# Editing an antibody Fv against an MJ0042 family finger-like protein

The target is an MJ0042 family finger-like domain-containing protein from Lactobacillales, or possibly one domain of it. The site combines its N-terminal segment, strands carrying hydrophobic and acidic side chains, and a charged loop near its C-terminus.

Target sequence: MLEKPLKCPNCGTYFFVDEVLNVQEHPKESMPVECPNCHHVYEKRITNGYFMTFEDREHGKYSEEAGE

Starting Fv: VH: EVQLVQSGAEVKKPGSSVKVSCKASGGTLSNYVISWVRQAPGQGLEWMGGIIVISGSTNYAQKFQGRVTITADESTSTAYMELSSLRSEDTAVYYCARIDIRTLLTDIWGQGTLVTVSS VL: NFMLTQPHSVSESPGKTVTISCTRSSGDIDTLLVYWYQQRPGSAPTTVIYRDDRRPSGVPDRFSGSIDSSSNSASLTISGLKTEDEADYYCQSYDDSAKEYVFGGGTKLTVL

Backbone model:
């Protein structure tokens, strides 16, 4: 949901993750969390739905991170 | 200027339901989370739930699970919160707030809607 | 599940500095994004700090937010206090284990 952002190891984009639960009966499956910029699979997580991701438009403007 | 305009005050009987609307005037809901927060008289703020409008993804506070339904209509730029099985302790001012999904800034709050539950 | 604890009230004179604390009961504050809201009497809340230390456009730079890992707390600091700063202040964060937002109990700021 609205948590601290993740950093894509492929393109360096910071992004937020939202879990969208399936309204239909689905077994829990391993589903990808993808970078919203380059579509690199950051990791997989177990869910009965899927994940949406959104670019953090403010990262690097207001924080101190190495290589941001 | 964008505003969140909520529906008017309501007086309800115990056991009934209320549906509060929250309309974005001069703007959109599409790239936002709509969060619903209530405040009982003389009390603090209490989060009820929210919806990510673009995905329809909802989350509800455990306290309200089963009694609250949050929806959004992008075509009218309006979000709704429906609370069922009302009790006297549900008497409160109900607020909506808009959170930008790309910055996580809560930029606008609605004016509040007083719901009074009395027998 | 965790709680956010704020002092019930604080007071200070115009021109001075006040700090309002927001302490996490269990788990590390460092894993949270902390928000601060101002609510003047009879009004809806407004956001004065988001994501720990960021100010929305239009919020004066005398409002600042910080995180202190050693006390497991967030703080809202208001310098150069003005009488218009008299309000209730709430912190908020997200409990990922419960999938819900948590508000602090609120702090009434009195400016004498």
């Amino acid at each position: 949901m609205l948590e601290k952002p993740l950093k894509c190891p492929n393109c360096g984009t910071y992004f937020f993750v939202d879990e969208v639960l399936n309204v239909q009966e689905h077994p829990k499956e391993s589903m990808p969390v993808e970078c919203p910029n380059c579509h690199h699979v950051y990791e997989k997580r177990i869910t009965n739905g899927y994940f949406m991701t959104f670019e953090d438009r403010e990262h690097g403007k207001y924080s101190e991170e190495a290589g941001e | 200027e964008v505003q969140l305009v909520q529906s008017g005050a309501e007086v309800k009987k115990p056991g009934s339901s209320v549906k509060v609307s929250c309309k974005a005037s001069g703007g959109t809901l599409s790239n936002y989370v709509i969060s619903w927060v209530r405040q009982a008289p003389g009390q603090g703020l209490e989060w009820m739930g929210g919806i990510i409008v673009i995905s329809g993804s909802t989350n509800y506070a455990q306290k309200f699970q089963g009694r609250v339904t949050i929806t959004a209509d992008e075509s009218t730029s309006t979000a709704y919160m429906e609370l069922s099985s009302l009790r006297s302790e549900d008497t409160a001012v109900y607020y909506c707030a808009r959170i930008d999904i790309r910055t996580l800034l809560t930029d606008i709050w609605g004016q509040g809607t007083l719901v009074t539950v009395s027998s | 599940n965790f709680m956010l604890t704020q002092p019930h009230s604080v007071s200070e004179s115009p021109g001075k500095t006040v700090t309002i604390s927001c302490t996490r009961s269990s788990g590390d504050i460092d894993t949270l994004l902390v928000y601060w809201y101002q609510q003047r009497p009879g009004s809806a809340p407004t956001t004065v700090i988001y994501r720990d230390d960021r100010r929305p456009s239009g919020v004066p730079d005398r409002f600042s937010g910080s995180i202190d890992s050693s006390s497991n707390s967030a703080s809202l600091t208001i310098s150069g206090l003005k009488t218009e700063d008299e309000a209730d202040y709430y912190c908020q964060s997200y409990d990922d284990s419960a999938k819900e937002y948590v508000f602090g109990g609120g702090t009434k700021l009195t400016v004498l």

The prefixes H: and L: mark the binder's heavy and light chains, and target residues have no prefix. Numbering is sequential along each chain. All structures and effects on binding described here are computed rather than measured.

## H:I101F

Relative to the starting design, this edit is computed to be unfavorable. H:Ile101, in CDR-H3, rests against Phe54. Phenylalanine keeps that contact and reaches Met1, while L:Tyr35 picks up Leu2, but H:Ile54 loses its hold on Phe54. The larger ring may disturb the packing around it. The starting design remains the running best.

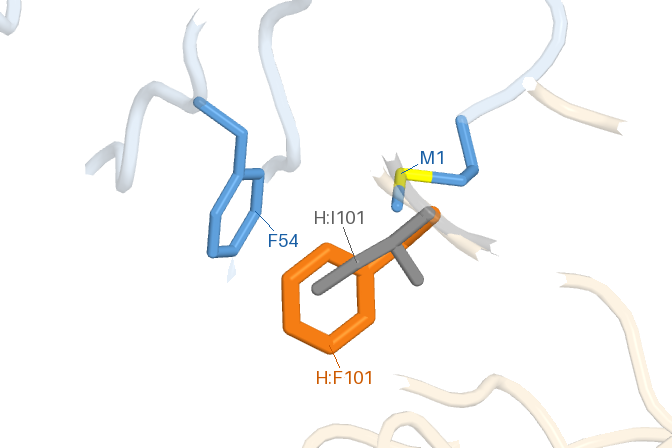
H:I101F beside Met1 and Phe54, with the old side chain gray, the new one orange and target residues blue. Here and below, any dashes link polar atoms that lie close in one sampled model; the text goes by what most predictions agree on, which may be fewer bonds.

## H:I101F/H:R102P

This double mutant is computed to be strongly unfavorable, and it cannot be placed reliably on the target. H:Arg102 lies against Arg57 despite their like charges, and their backbones share a hydrogen bond. Proline has no amide hydrogen and restricts the loop's shape, so it could disrupt that pairing.

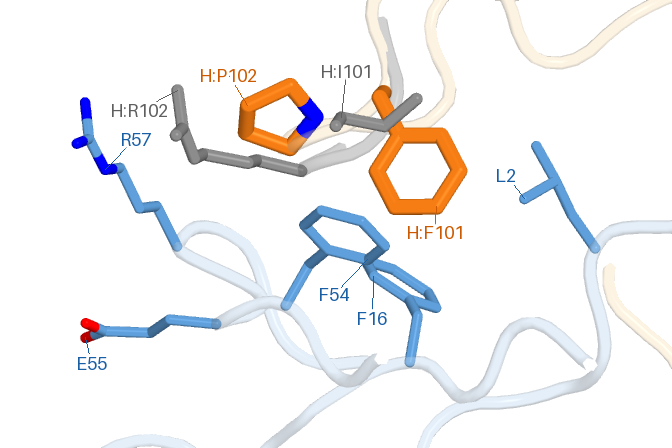
H:I101F/H:R102P with Leu2, Phe16, Phe54, Glu55 and Arg57.

## H:L104F

Phenylalanine at this CDR-H3 position is computed to be unfavorable. H:Leu104 sits against the hydrophobic side chains of Leu2 and Phe16, where a rigid ring may fit less well. The mutant's binding mode is too uncertain to confirm this.

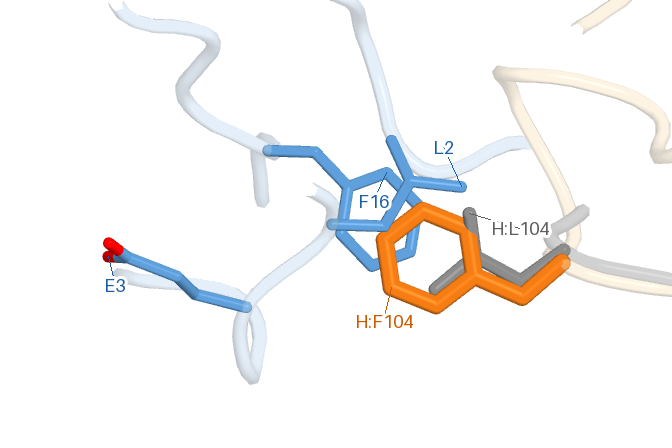
H:L104F near Leu2, Glu3 and Phe16.

## H:L104M/L:R51L

Together, these edits are computed to be strongly unfavorable, and no dependable complex emerges. Methionine puts a more flexible chain where H:Leu104 meets Leu2 and Phe16. In CDR-L2, L:Arg51 contacts Phe16 and forms a salt bridge with Asp56, which leucine cannot make. Either change could be responsible.

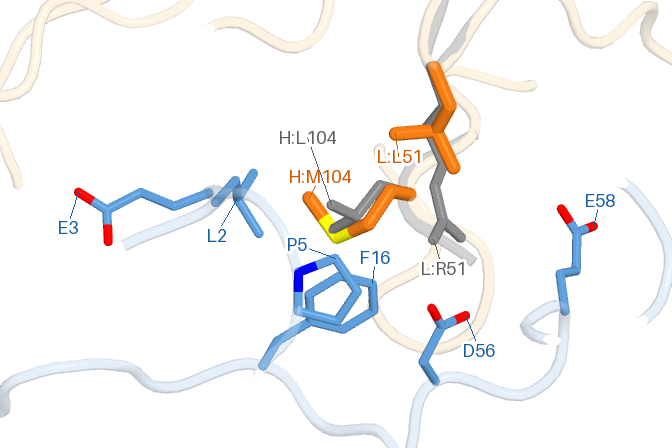
H:L104M/L:R51L laid onto the earlier pose, with Leu2, Phe16, Asp56 and Glu58.

## L:R51K

The change to lysine is computed to be strongly unfavorable, leaving the binding geometry unresolved. Positive charge alone therefore seems insufficient here. Arginine's flat guanidinium group may let it pair with Asp56 while lying against Phe16, a combination that neither lysine nor leucine would readily reproduce.

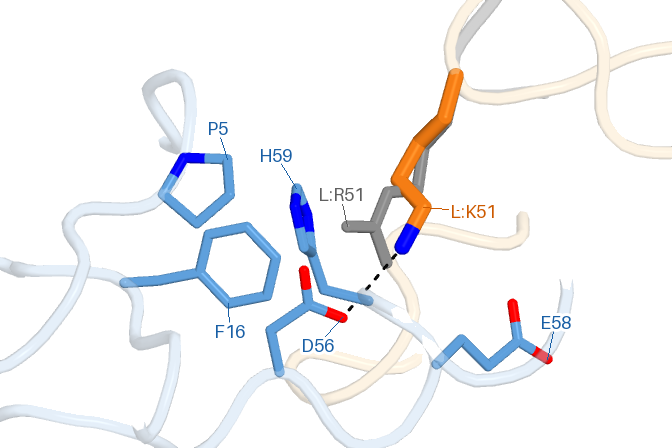
L:R51K among Pro5, Phe16, Asp56, Glu58 and His59.

## L:L33F/L:Y101V

This pair is computed to be favorable and becomes the running best. In CDR-L1, L:Leu33 contacts only Lys4, whereas L:Phe33 extends to Pro5, and aromatic rings often stack well against proline. In CDR-L3, L:Tyr101 covers Met1 and Leu2, but the smaller valine only grazes Leu2. The added Pro5 contact is a plausible source of the gain, although the edits are not tested separately.

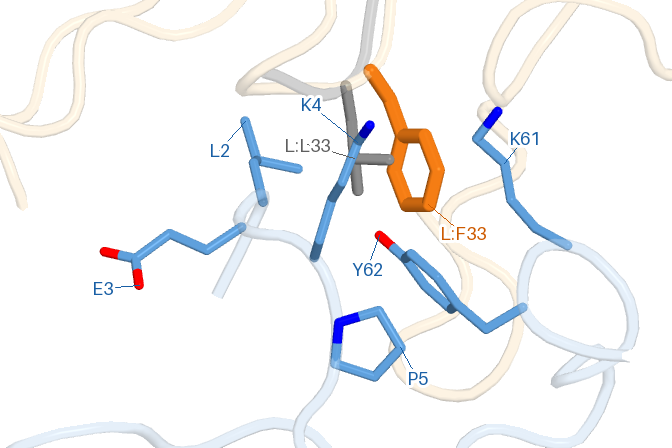
L:L33F with Lys4, Pro5 and nearby target residues.

## H:S57Y

Against the new running best, this mutant is computed to be unfavorable. H:Ser57, in CDR-H2, hydrogen-bonds to Asp18 and the backbone of Glu19. With tyrosine, those bonds disappear, the Fv sits differently, and the new residue merely brushes Gln24. A hydroxyl close to the main chain probably suits this strand better than one at the end of a bulky ring.

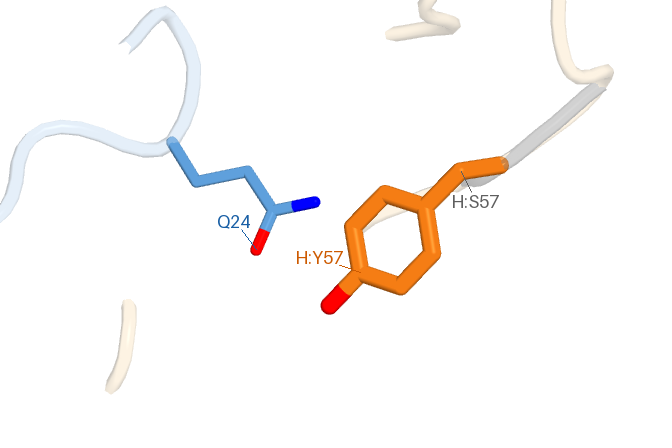
H:S57Y near Gln24, with the old binder laid onto the new pose.

## H:I101F/L:L32N

The combination is computed to be unfavorable. In the running best, H:Ile101 contacts Met1 and Phe54, and phenylalanine retains only Phe54. In CDR-L1, the packing of L:Leu32 against Glu3 gives way to glancing contacts with Leu2, Glu3 and Lys4. L:Arg54 also stops packing against Glu58. The result agrees with that of H:I101F alone, but does not reveal what the asparagine contributes.

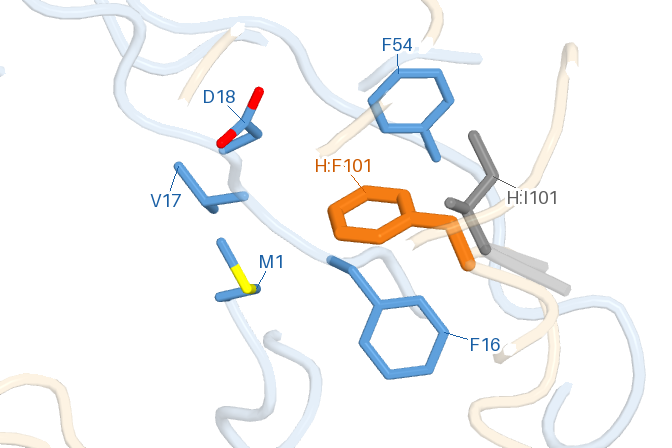
H:I101F with Met1, Phe16, Val17, Asp18 and Phe54.

## H:L104V/L:F33S

Shortening both side chains is computed to be strongly unfavorable, with no trustworthy placement of the Fv. H:Leu104 contacts Met1, Leu2 and Phe16 in the running best, and L:Phe33 covers Lys4 and Pro5. Valine has less reach and serine is small and polar, so nonpolar packing is probably lost at both sites.

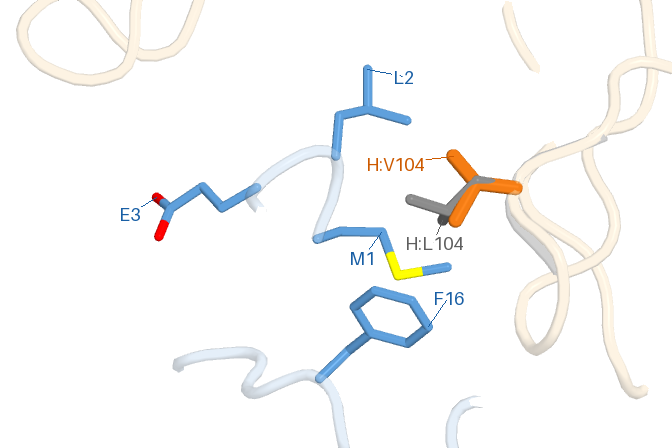
H:L104V laid onto the earlier pose, beside Met1, Leu2, Glu3 and Phe16.

## L:F33H/L:Y94L

This mutant is also computed to be strongly unfavorable, and its pose is uncertain. Histidine offers Lys4 and Pro5 a smaller, more polar ring, while leucine removes the CDR-L3 aromatic ring that lies against Leu2 and Glu3. The target's N-terminal segment may prefer broad aromatic surfaces, but the cost cannot be assigned to either edit.

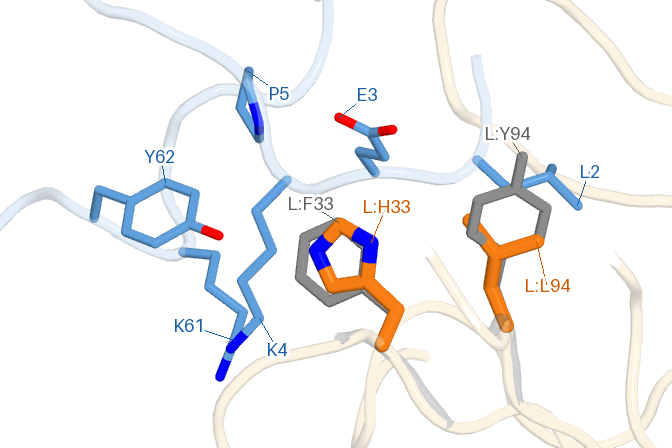
L:F33H/L:Y94L laid onto the earlier pose, with Leu2, Glu3, Lys4 and Pro5.

## H:R102D/L:Y50H

These edits are computed to be unfavorable. Aspartate might be expected to attract Arg57, but the Fv adopts another pose, in which H:Asp102 only skims Leu21 and the backbone bond to Arg57 is gone. The framework residue L:Tyr50 packs against Glu58 and hydrogen-bonds to it, whereas histidine finds no steady partner. Matching charges is evidently not enough in this combination.

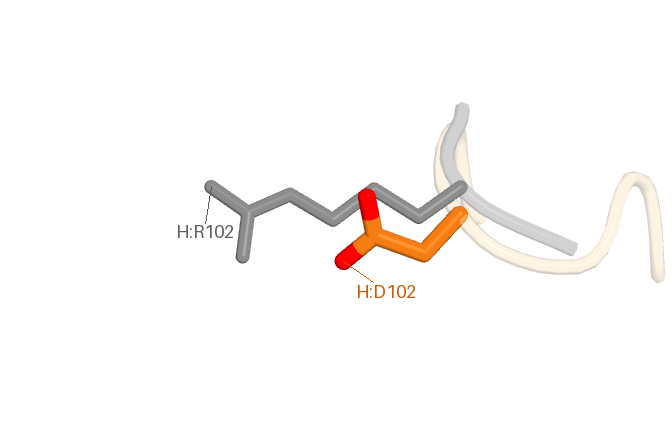
H:R102D with the old binder laid onto the new pose and no target residue close enough to draw.

## H:R102H/L:V101Y

This mutant is computed to be favorable, and both edits join L:L33F in the running best. H:His102 keeps the packing and backbone bond with Arg57 while removing the close pairing of positive charges. It also rests against Phe54 and adds hydrogen bonds to Arg57 and the Glu55 backbone. The restored L:Tyr101 contacts Met1, and L:Tyr94 gains Met1 while losing Glu3. A compact, largely neutral, polar ring appears well suited to the surface beside Arg57, though the returning tyrosine may share the credit.

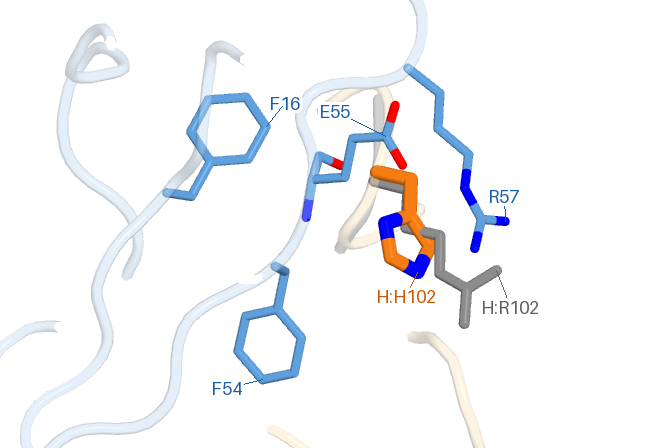
H:R102H with Phe16, Phe54, Glu55 and Arg57.

## L:L32N

On its own, this edit is computed to be favorable, and it is carried forward. Leucine and asparagine both make only marginal contact with Glu3 and Lys4 here, so the contacts do not explain the gain. The result suggests that phenylalanine was the liability in H:I101F/L:L32N, although the background has since changed.

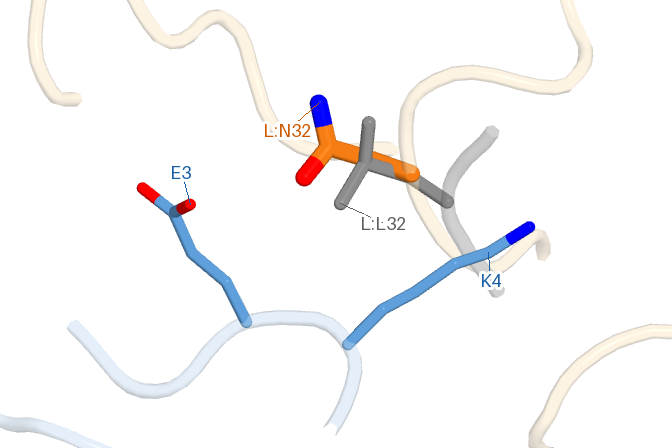
L:L32N beside Glu3 and Lys4.

## H:H102G/L:D96S

The net effect of this pair is computed to be unfavorable. Glycine preserves the backbone bond with Arg57 but gives up histidine's other contacts. In CDR-L3, serine replaces a like-charge approach to Glu3 with a hydrogen bond. Elsewhere, salt bridges form from H:Asp100 to Arg57 and from L:Lys99 to Glu19, and L:Tyr94 bonds to the Met1 backbone, while H:Ser55 loses its hydrogen bond to Asp18. Losing the histidine ring may outweigh the new polar contacts, and the effect of serine alone is unknown.

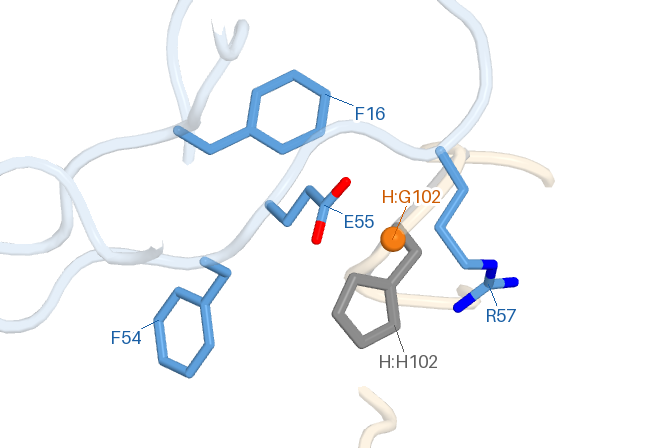
H:H102G near Phe16, Phe54, Glu55 and Arg57.

## H:H102W

Tryptophan is computed to be unfavorable, leaving the running best unchanged. It lies against Phe54, Glu55 and Arg57 and keeps the backbone pairing, but lacks histidine's additional hydrogen bonds to Arg57 and the Glu55 backbone. Well-placed polar atoms thus seem to matter more here than ring area.

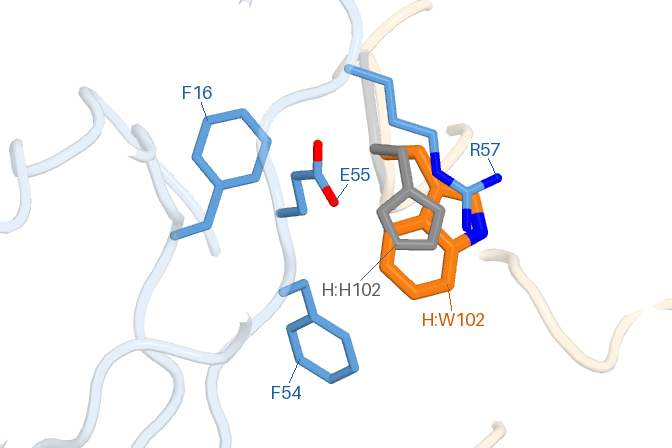
H:H102W alongside Phe16, Phe54, Glu55 and Arg57.

## The design carrying H:R102H/L:L32N/L:L33F

The overall best design differs from the start by these edits, which together are computed to be strongly favorable. Its interface is predicted with confidence, though real binding is untested.

Final Fv: VH: EVQLVQSGAEVKKPGSSVKVSCKASGGTLSNYVISWVRQAPGQGLEWMGGIIVISGSTNYAQKFQGRVTITADESTSTAYMELSSLRSEDTAVYYCARIDIHTLLTDIWGQGTLVTVSS VL: NFMLTQPHSVSESPGKTVTISCTRSSGDIDTNFVYWYQQRPGSAPTTVIYRDDRRPSGVPDRFSGSIDSSSNSASLTISGLKTEDEADYYCQSYDDSAKEYVFGGGTKLTVL

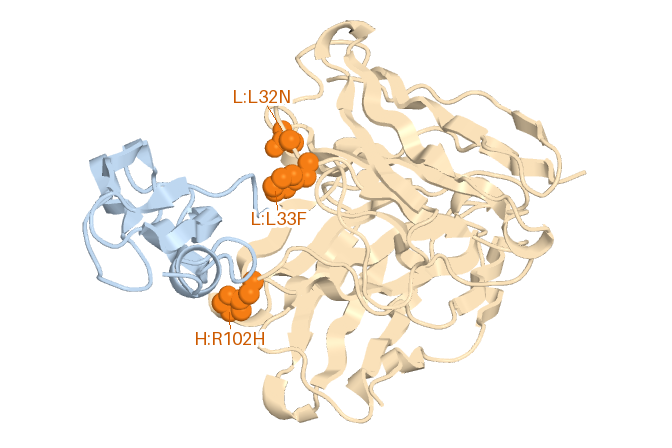
The whole final complex, with the target pale blue, the binder pale orange and side chains that differ from the start as orange spheres.

## What this target wants from a binder

The predictions favor medium-sized aliphatic side chains against the hydrophobic patch of Leu2, Phe16 and Phe54, supplied by H:Ile101 and H:Leu104. Between them, they favor H:His102, which combines backbone pairing to Arg57 with packing and further hydrogen bonds. Along the N-terminal segment, the preferred design uses aromatic rings: L:Phe33 on Lys4 and Pro5, and L:Tyr94 and L:Tyr101 on Met1. The evidence for these rings comes only from paired edits. Nearby, L:Asn32 is preferred to leucine for reasons that remain unclear.

Around the acidic residues, the models favor specific polar partners. Small H:Ser57 bonds to Asp18 and the Glu19 backbone, and L:Arg51 forms salt bridges with Asp56 and Glu58 in the final design, with L:Tyr50 and L:Arg54 also engaging Glu58.

The predictions argue against bulky aromatic replacements for H:Ser57, H:Ile101, H:His102 or H:Leu104, and against exchanging L:Arg51 even for lysine. Proline, aspartate and glycine in place of H:His102, and methionine or valine in place of H:Leu104, also warrant caution, although each appears only alongside another edit.